A binder for this site on peroxynitrite isomerase from Actinomycetes faces a mixed chemical problem: it must cover strands in which acidic and amide side chains lie beside glycines and nonpolar groups. Burying such a surface means displacing water from polar atoms as well as greasy ones. All structures and binding effects here are computed, with no experiment behind them.

Target sequence: MSLHELVEPYEFLIGTWQGQGRGHYPTIESFEYTETITFSAVPGKPFLRYAQKTTNPDGAPMHTEVGYFRPRESGHIEFVLAQPMGQSELLEGTATVNDDGSLTIVLGYSEIHNSTTAKLVEQTARHYVFTPDRTAVHHEFDMAAVGEQMQNHLVADLHKIV

Starting 91-residue minibinder: MVEVDPYTKELIRRSVEQYLRRELARLRKEGAKGGELPASPTSNFEFFEYIAKNNKKLLENLHNLVKKFIPGITLEEAVELLREILKEAEQ

In silico complex, binder last:
């Protein structure tokens, strides 16, 4: 499979990542989940397919989201997502290799559109830190929703399983 | 001052202007209900200066917003950066 040159620096993402997360927000009870994320390439295309799902401790499905991870020139990142709760989510930000070799991706900018029946999400942000060997990731999801100010909603630690 | 690449500055500008627009609308709605309105800023820069002087809670929210782009930024650094960004956007 030939990878597009914009995707090549992110070849390590391709595969399946799994681990544990927890959620909290002022309007809900806290919860725990197992998260599975899959990235896949399309030959010669400048993006990766993204799919995510979570299950509760009993193994029942909780959340899912799908989209496209779009690395651009100079470490710029675009991330386009569809949410089953009725939002489209576009994020932008940058990838930076830290002094210790870890990789940080900060996606602080978002454009959100809500369907007429969706709970209101006004703004999101995502933050990922990959270990220097790219085998594990810590990631956080922040949102401003349902009248609440921007704050952390989800935290998860995943490792690459394939 | 913290050095920030032009792309990140543009993203911060977009995000902050979205936030300021929403908060100004909320404050106007609350002021109209009580008969008192905050001064009517003519720009995002003017509204930011009002917040920086008069509204510690909104300033804290803006600091947290900038931290989504630059996690280690201090409040003082964020204020300096936002002044630069919003002043430039007026021009």

The binder meets the target through helices 1 and 3. Every mutation is in the binder, and each mutant is made from and compared with the incumbent, the best design so far.

The mutant carrying p.Arg14Ile and p.Phe69Val is predicted to bind far worse. Arg14, on helix 1, normally forms a salt bridge with target Glu92 and leans on Tyr109, while Phe69, on helix 3, covers target Gly108 and Tyr109. Lost charge and reach may both matter, but the mutant has no reliable placement to inspect.

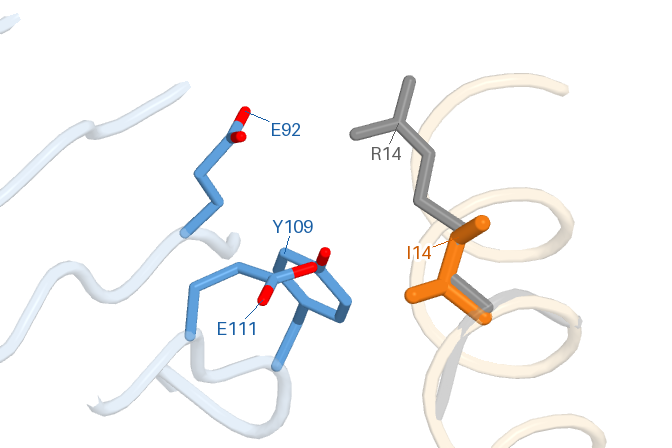
The p.Arg14Ile mutation is overlaid on the earlier pose, with the old side chain gray, the new one orange, and target Glu92, Tyr109 and Glu111 blue. Dashes in these pictures mark polar contacts in a single prediction; the text goes by what most predictions agree on, which may be fewer bonds.

Combining p.Arg14Ile, p.Leu65His and p.Phe69Leu is predicted to impair binding severely. The arginine is lost again, and histidine replaces a helix 3 leucine that only grazes target Gln123. No dependable complex emerges. Position 14 is a common suspect, although it has not changed alone.

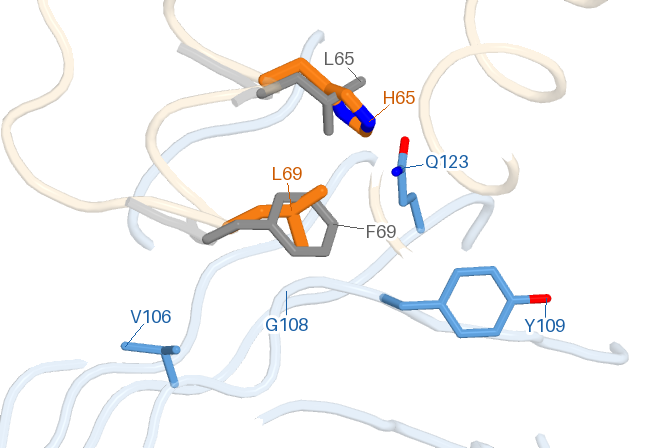
The p.Phe69Leu and p.Leu65His mutations are overlaid on the earlier pose beside target Val106, Gly108, Tyr109 and Gln123.

With p.Leu11Ser and p.Arg22Lys, the design is predicted to bind worse. On helix 1, Leu11 rests against target Glu92 and Tyr109, whereas serine meets target Thr94 in a shifted pose. Lys22 reaches the backbone of target Glu122 but lacks arginine's salt bridge to it and hydrogen bond to Gln123. Binder Tyr7 also trades several partners for target Ser74, so the cost may be widely spread.

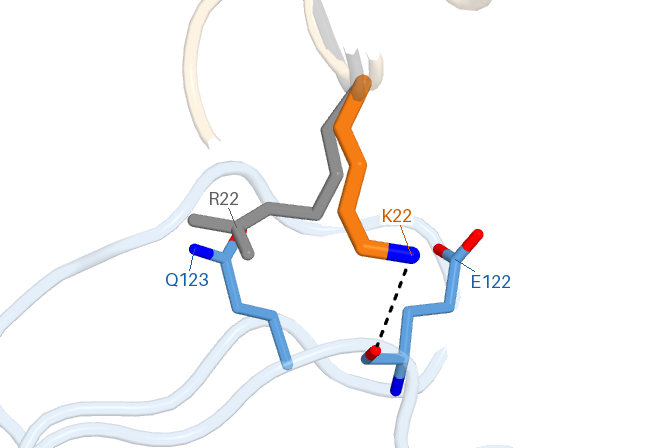
The p.Arg22Lys mutation appears with target Glu122 and Gln123, the old binder superimposed on the new pose.

The combination of p.Leu11Gln, p.Glu23Gln and p.Leu65Thr is predicted to bind much worse. Two leucines become polar, and Glu23, a helix 1 hydrogen-bond partner of target Gln149, loses its charge. Reduced nonpolar packing is a plausible cause, but the mutant's position is too uncertain to tell.

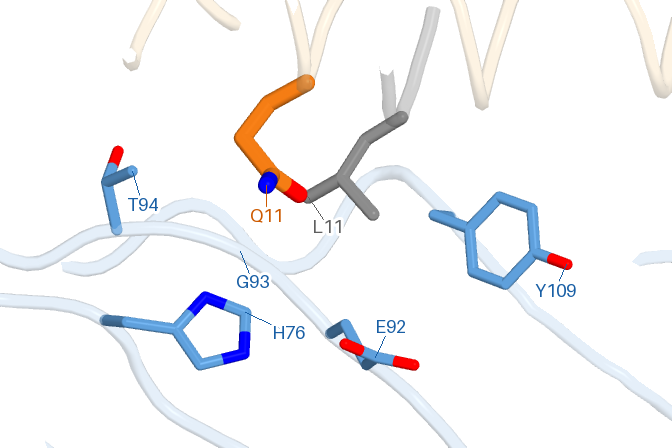
The p.Leu11Gln mutation is shown with target His76, Glu92, Thr94 and Tyr109.

Together, p.Gln18Lys and p.Lys68Ala are predicted to improve binding, and both carry forward. On helix 1, Lys18 replaces a hydrogen bond to target Glu111 with a salt bridge and also reaches the Ser110 backbone. On helix 3, Ala68 gives up a salt bridge to target Asp142, but its backbone bonds to target His127, and binder Pro71 settles against target Val106. Either mutation could supply the gain.

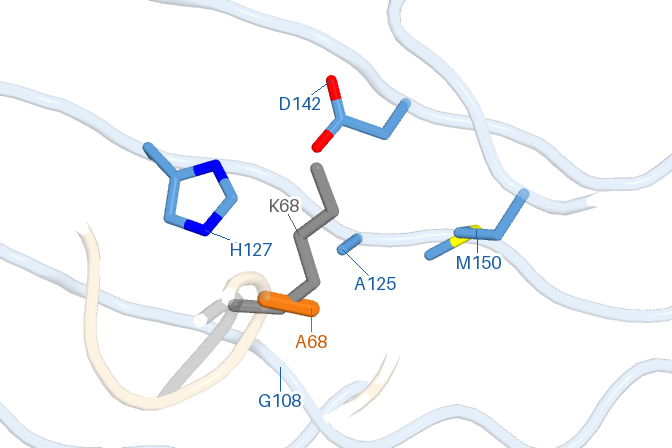
Target Ala125, His127 and Asp142 are drawn around p.Lys68Ala.

Predicted binding is essentially unchanged by p.Ala68Ser, so alanine stays. The bond to target His127 survives, as one would expect of a backbone interaction. The hydroxyl finds no partner on the target, and binder Pro71 leaves target Val106 at little apparent cost.

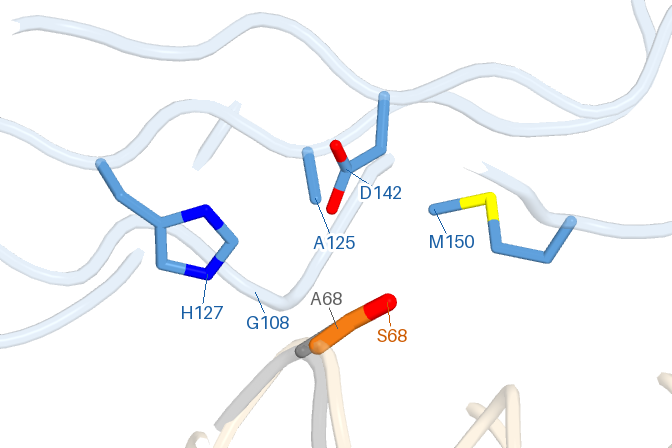
The p.Ala68Ser mutation is shown with target Ala125, His127 and Asp142.

Pairing p.Leu11Val with p.Ser15Trp is predicted to impair binding greatly. Valine shortens the side chain lying on target Glu92 and Tyr109, and a bulky indole replaces the helix 1 serine that hydrogen-bonds to target Gln123. A gap beside a crowded spot could be responsible, though there is no trustworthy pose to confirm it.

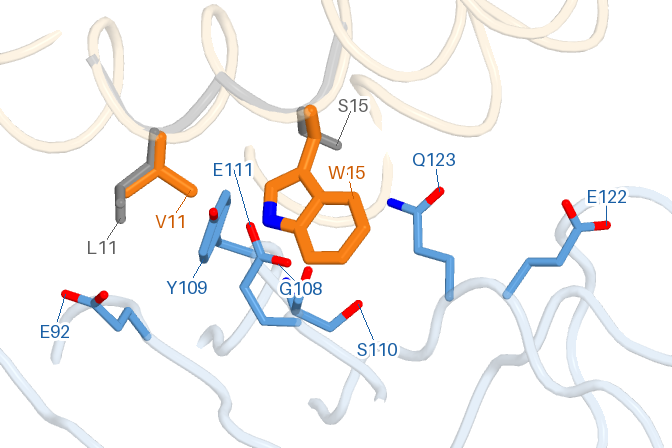
The p.Ser15Trp and p.Leu11Val mutations are overlaid on the earlier pose near target Glu92, Tyr109 and Gln123.

A mutant with p.Glu23Gln, p.Asn61Gln and p.Asn64Tyr is predicted to bind better and becomes the incumbent. On helix 3, Asn64 only brushes target Met150; tyrosine lies across target Asp142, Met150 and Gln151, hydrogen-bonding to Asp142 and the Asn152 backbone. Gln61 stays against target Gln149 and adds a bond to the Met150 backbone, while position 23 remains marginal. The contacts point toward helix 3 without separating the mutations.

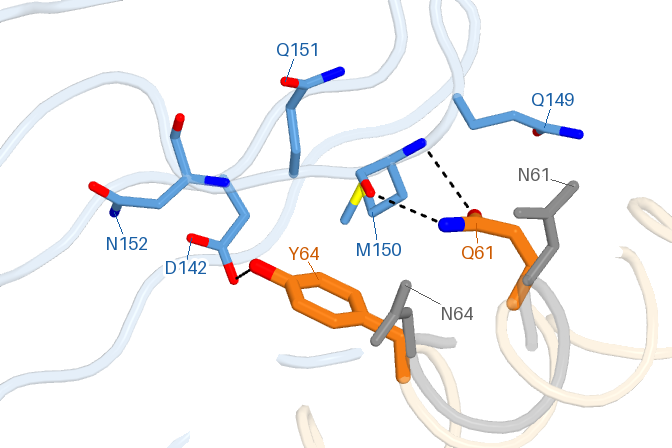
The p.Asn64Tyr and p.Asn61Gln mutations appear with target Asp142 and Gln149 through Asn152.

Introducing p.Leu11Gln and p.Arg22Met gives a design predicted to bind far worse. Gln11 hydrogen-bonds to target Glu92 but loses leucine's packing there and on Tyr109. Neutral Met22 merely skims target Glu122, with no salt bridge and no bond to Gln123. The new hydrogen bond seems poor compensation.

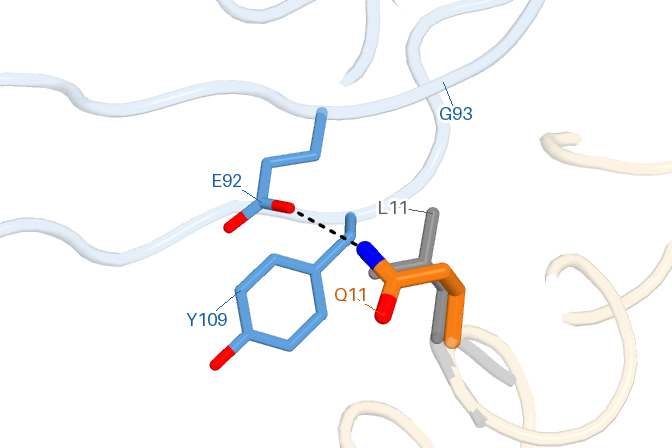
Target Glu92, Gly93 and Tyr109 are drawn around p.Leu11Gln.

The pair p.Gln23Phe and p.Tyr64Leu is predicted to impair binding. Phe23 turns a faint contact with target Gln149 into no steady contact at all. Leu64 hardly reaches target Met150 and cannot make tyrosine's hydrogen bonds. That looks the likelier cost, and a new salt bridge from binder Arg26 to target Glu122 does not rescue the mutant.

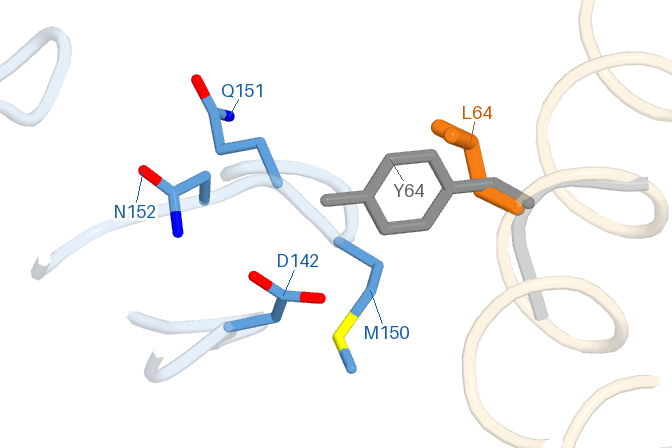
The p.Tyr64Leu mutation is shown with target Asp142, Met150, Gln151 and Asn152.

The reversion p.Lys18Gln is predicted to bind about as well as the incumbent, which keeps its lysine. Glutamine gives up the salt bridge to target Glu111 and the bond to the Ser110 backbone, yet still hydrogen-bonds to Glu111. Charge here appears dispensable, hinting that p.Lys68Ala mattered in the earlier pair, although the background has since changed.

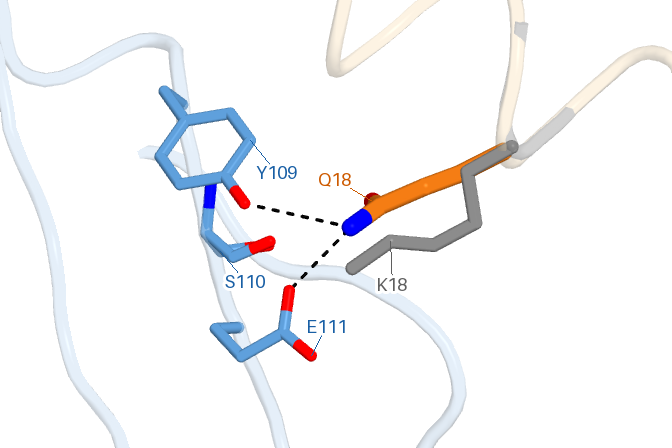
The p.Lys18Gln mutation appears beside target Tyr109, Ser110 and Glu111.

The reversion p.Tyr64Asn is predicted to bind worse. Asparagine hydrogen-bonds to target Gln149 but abandons the patch around Asp142 and Met150, and binder Ser15 and Arg22 lose their bonds to target Gln123. This isolates a contribution from tyrosine, probably because its ring both covers the patch and carries a hydroxyl to distant polar partners.

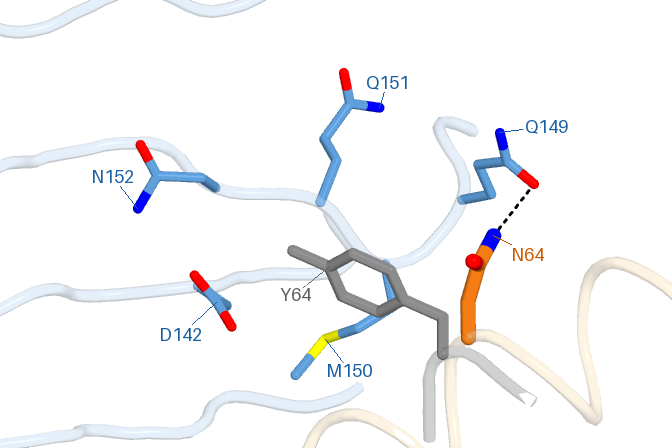
Target Asp142 and Gln149 through Asn152 are drawn around p.Tyr64Asn.

On its own, p.Phe69Leu leaves predicted binding about level, and Phe69 is retained. Leucine loses target Tyr109 but still covers Gly108, now joined by binder Ala68. Glycine leaves the strand exposed, and either sizeable hydrophobe seems able to lie on it. The earlier triple mutant containing this leucine therefore more likely suffered from its other mutations.

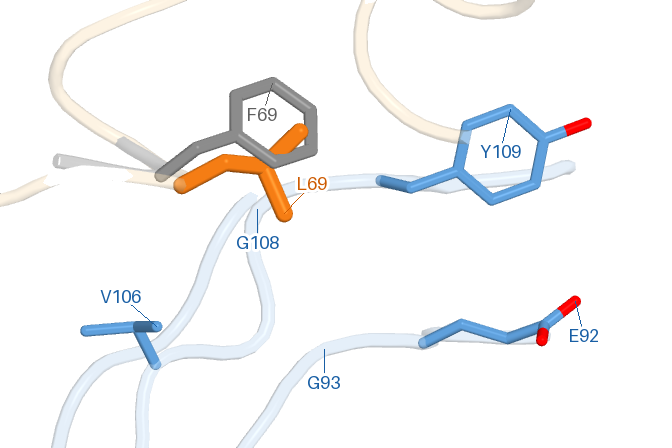
The p.Phe69Leu mutation is shown with target Val106, Gly108 and Tyr109.

The single mutation p.Leu65Gln is predicted to improve binding and joins the incumbent. Glutamine preserves leucine's contact with target Met150 and adds a hydrogen bond to target Gln123, so it plausibly suits a boundary between nonpolar and polar surface. Elsewhere, binder Ser15, Gln23 and Gln61 gain contacts with target Tyr109, Gln149 and Met150, respectively.

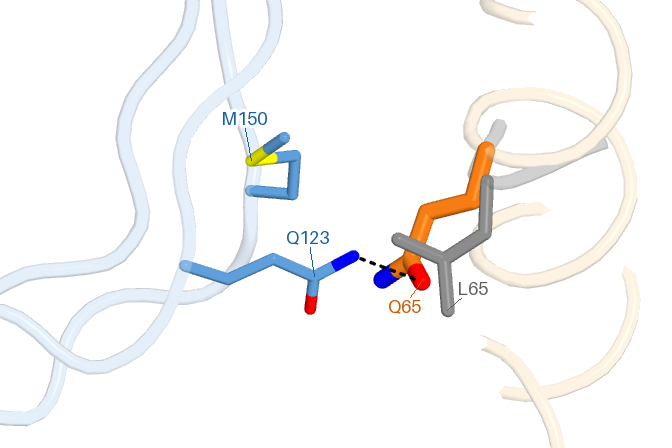
The p.Leu65Gln mutation appears with target Gln123 and Met150.

With p.Phe69Pro, the mutant is predicted to bind much worse. Proline scarcely reaches target Val106 and Gly108 and loses Tyr109, with which binder Arg14 and Ser15 also lose interactions. Since leucine is tolerated, the missing aromatic ring is an unlikely explanation; proline's short reach and tendency to distort helices fit better.

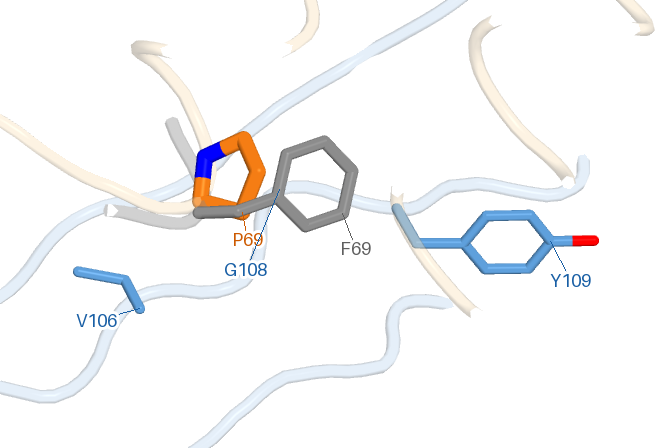
Target Val106, Gly108 and Tyr109 are drawn around p.Phe69Pro.

Alone, p.Leu11Val is predicted to impair binding sharply. Valine only grazes target Glu92 and Tyr109, where leucine sits snugly, and binder Tyr19 and Gln65 lose packing on target Gln149 and Met150. Hydrophobicity is apparently insufficient without leucine's length and shape. This mutation could also explain the earlier result with tryptophan at position 15, leaving that residue's effect unknown.

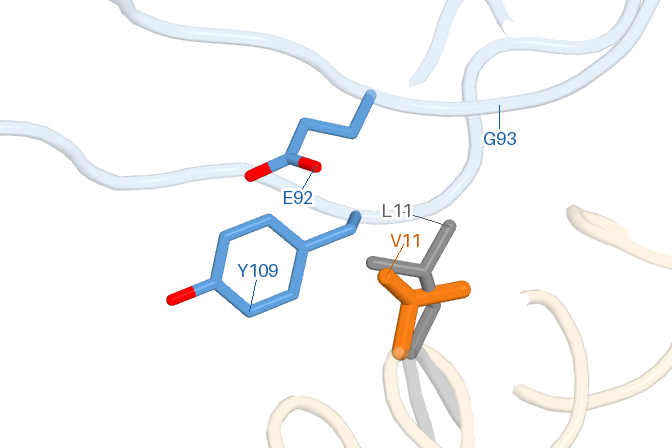
The p.Leu11Val mutation is shown with target Glu92, Gly93 and Tyr109.

The best design overall carries p.Gln18Lys, p.Glu23Gln, p.Asn61Gln, p.Asn64Tyr, p.Leu65Gln and p.Lys68Ala. It is predicted to bind far better than the starting design, with a confidently modelled interface.

Final sequence: MVEVDPYTKELIRRSVEKYLRRQLARLRKEGAKGGELPASPTSNFEFFEYIAKNNKKLLEQLHYQVKAFIPGITLEEAVELLREILKEAEQ

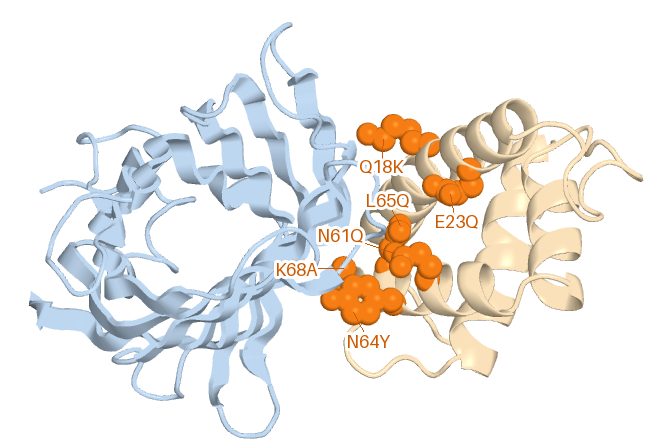
The final complex shows the target in pale blue and the binder in pale orange, with side chains that differ from the start as orange spheres.

On helix 1, the predictions favor leucine at position 11 against target Glu92 and Tyr109. They also favor keeping Arg14 and Arg22 opposite target Glu92 and Glu122, though neither arginine is tested alone. Binder Tyr7, Ser15 and Tyr19 add packing and hydrogen bonds of unresolved individual worth, and position 18 accepts lysine or glutamine as a donor to target Glu111.

On helix 3, they favor tyrosine at 64 across the target's Asp142 and Met150 patch, glutamine at 65 between target Gln123 and Met150, and phenylalanine or leucine at 69 over target Gly108. Glutamine at 61 and a small residue at 68 fit well, with less direct support. The changes to avoid are shorter or polar residues at 11, leucine or asparagine at 64, and proline at 69. An extra salt bridge does not guarantee better predicted binding; the best-supported gains come from side chains that pack against the target while hydrogen-bonding to its polar groups.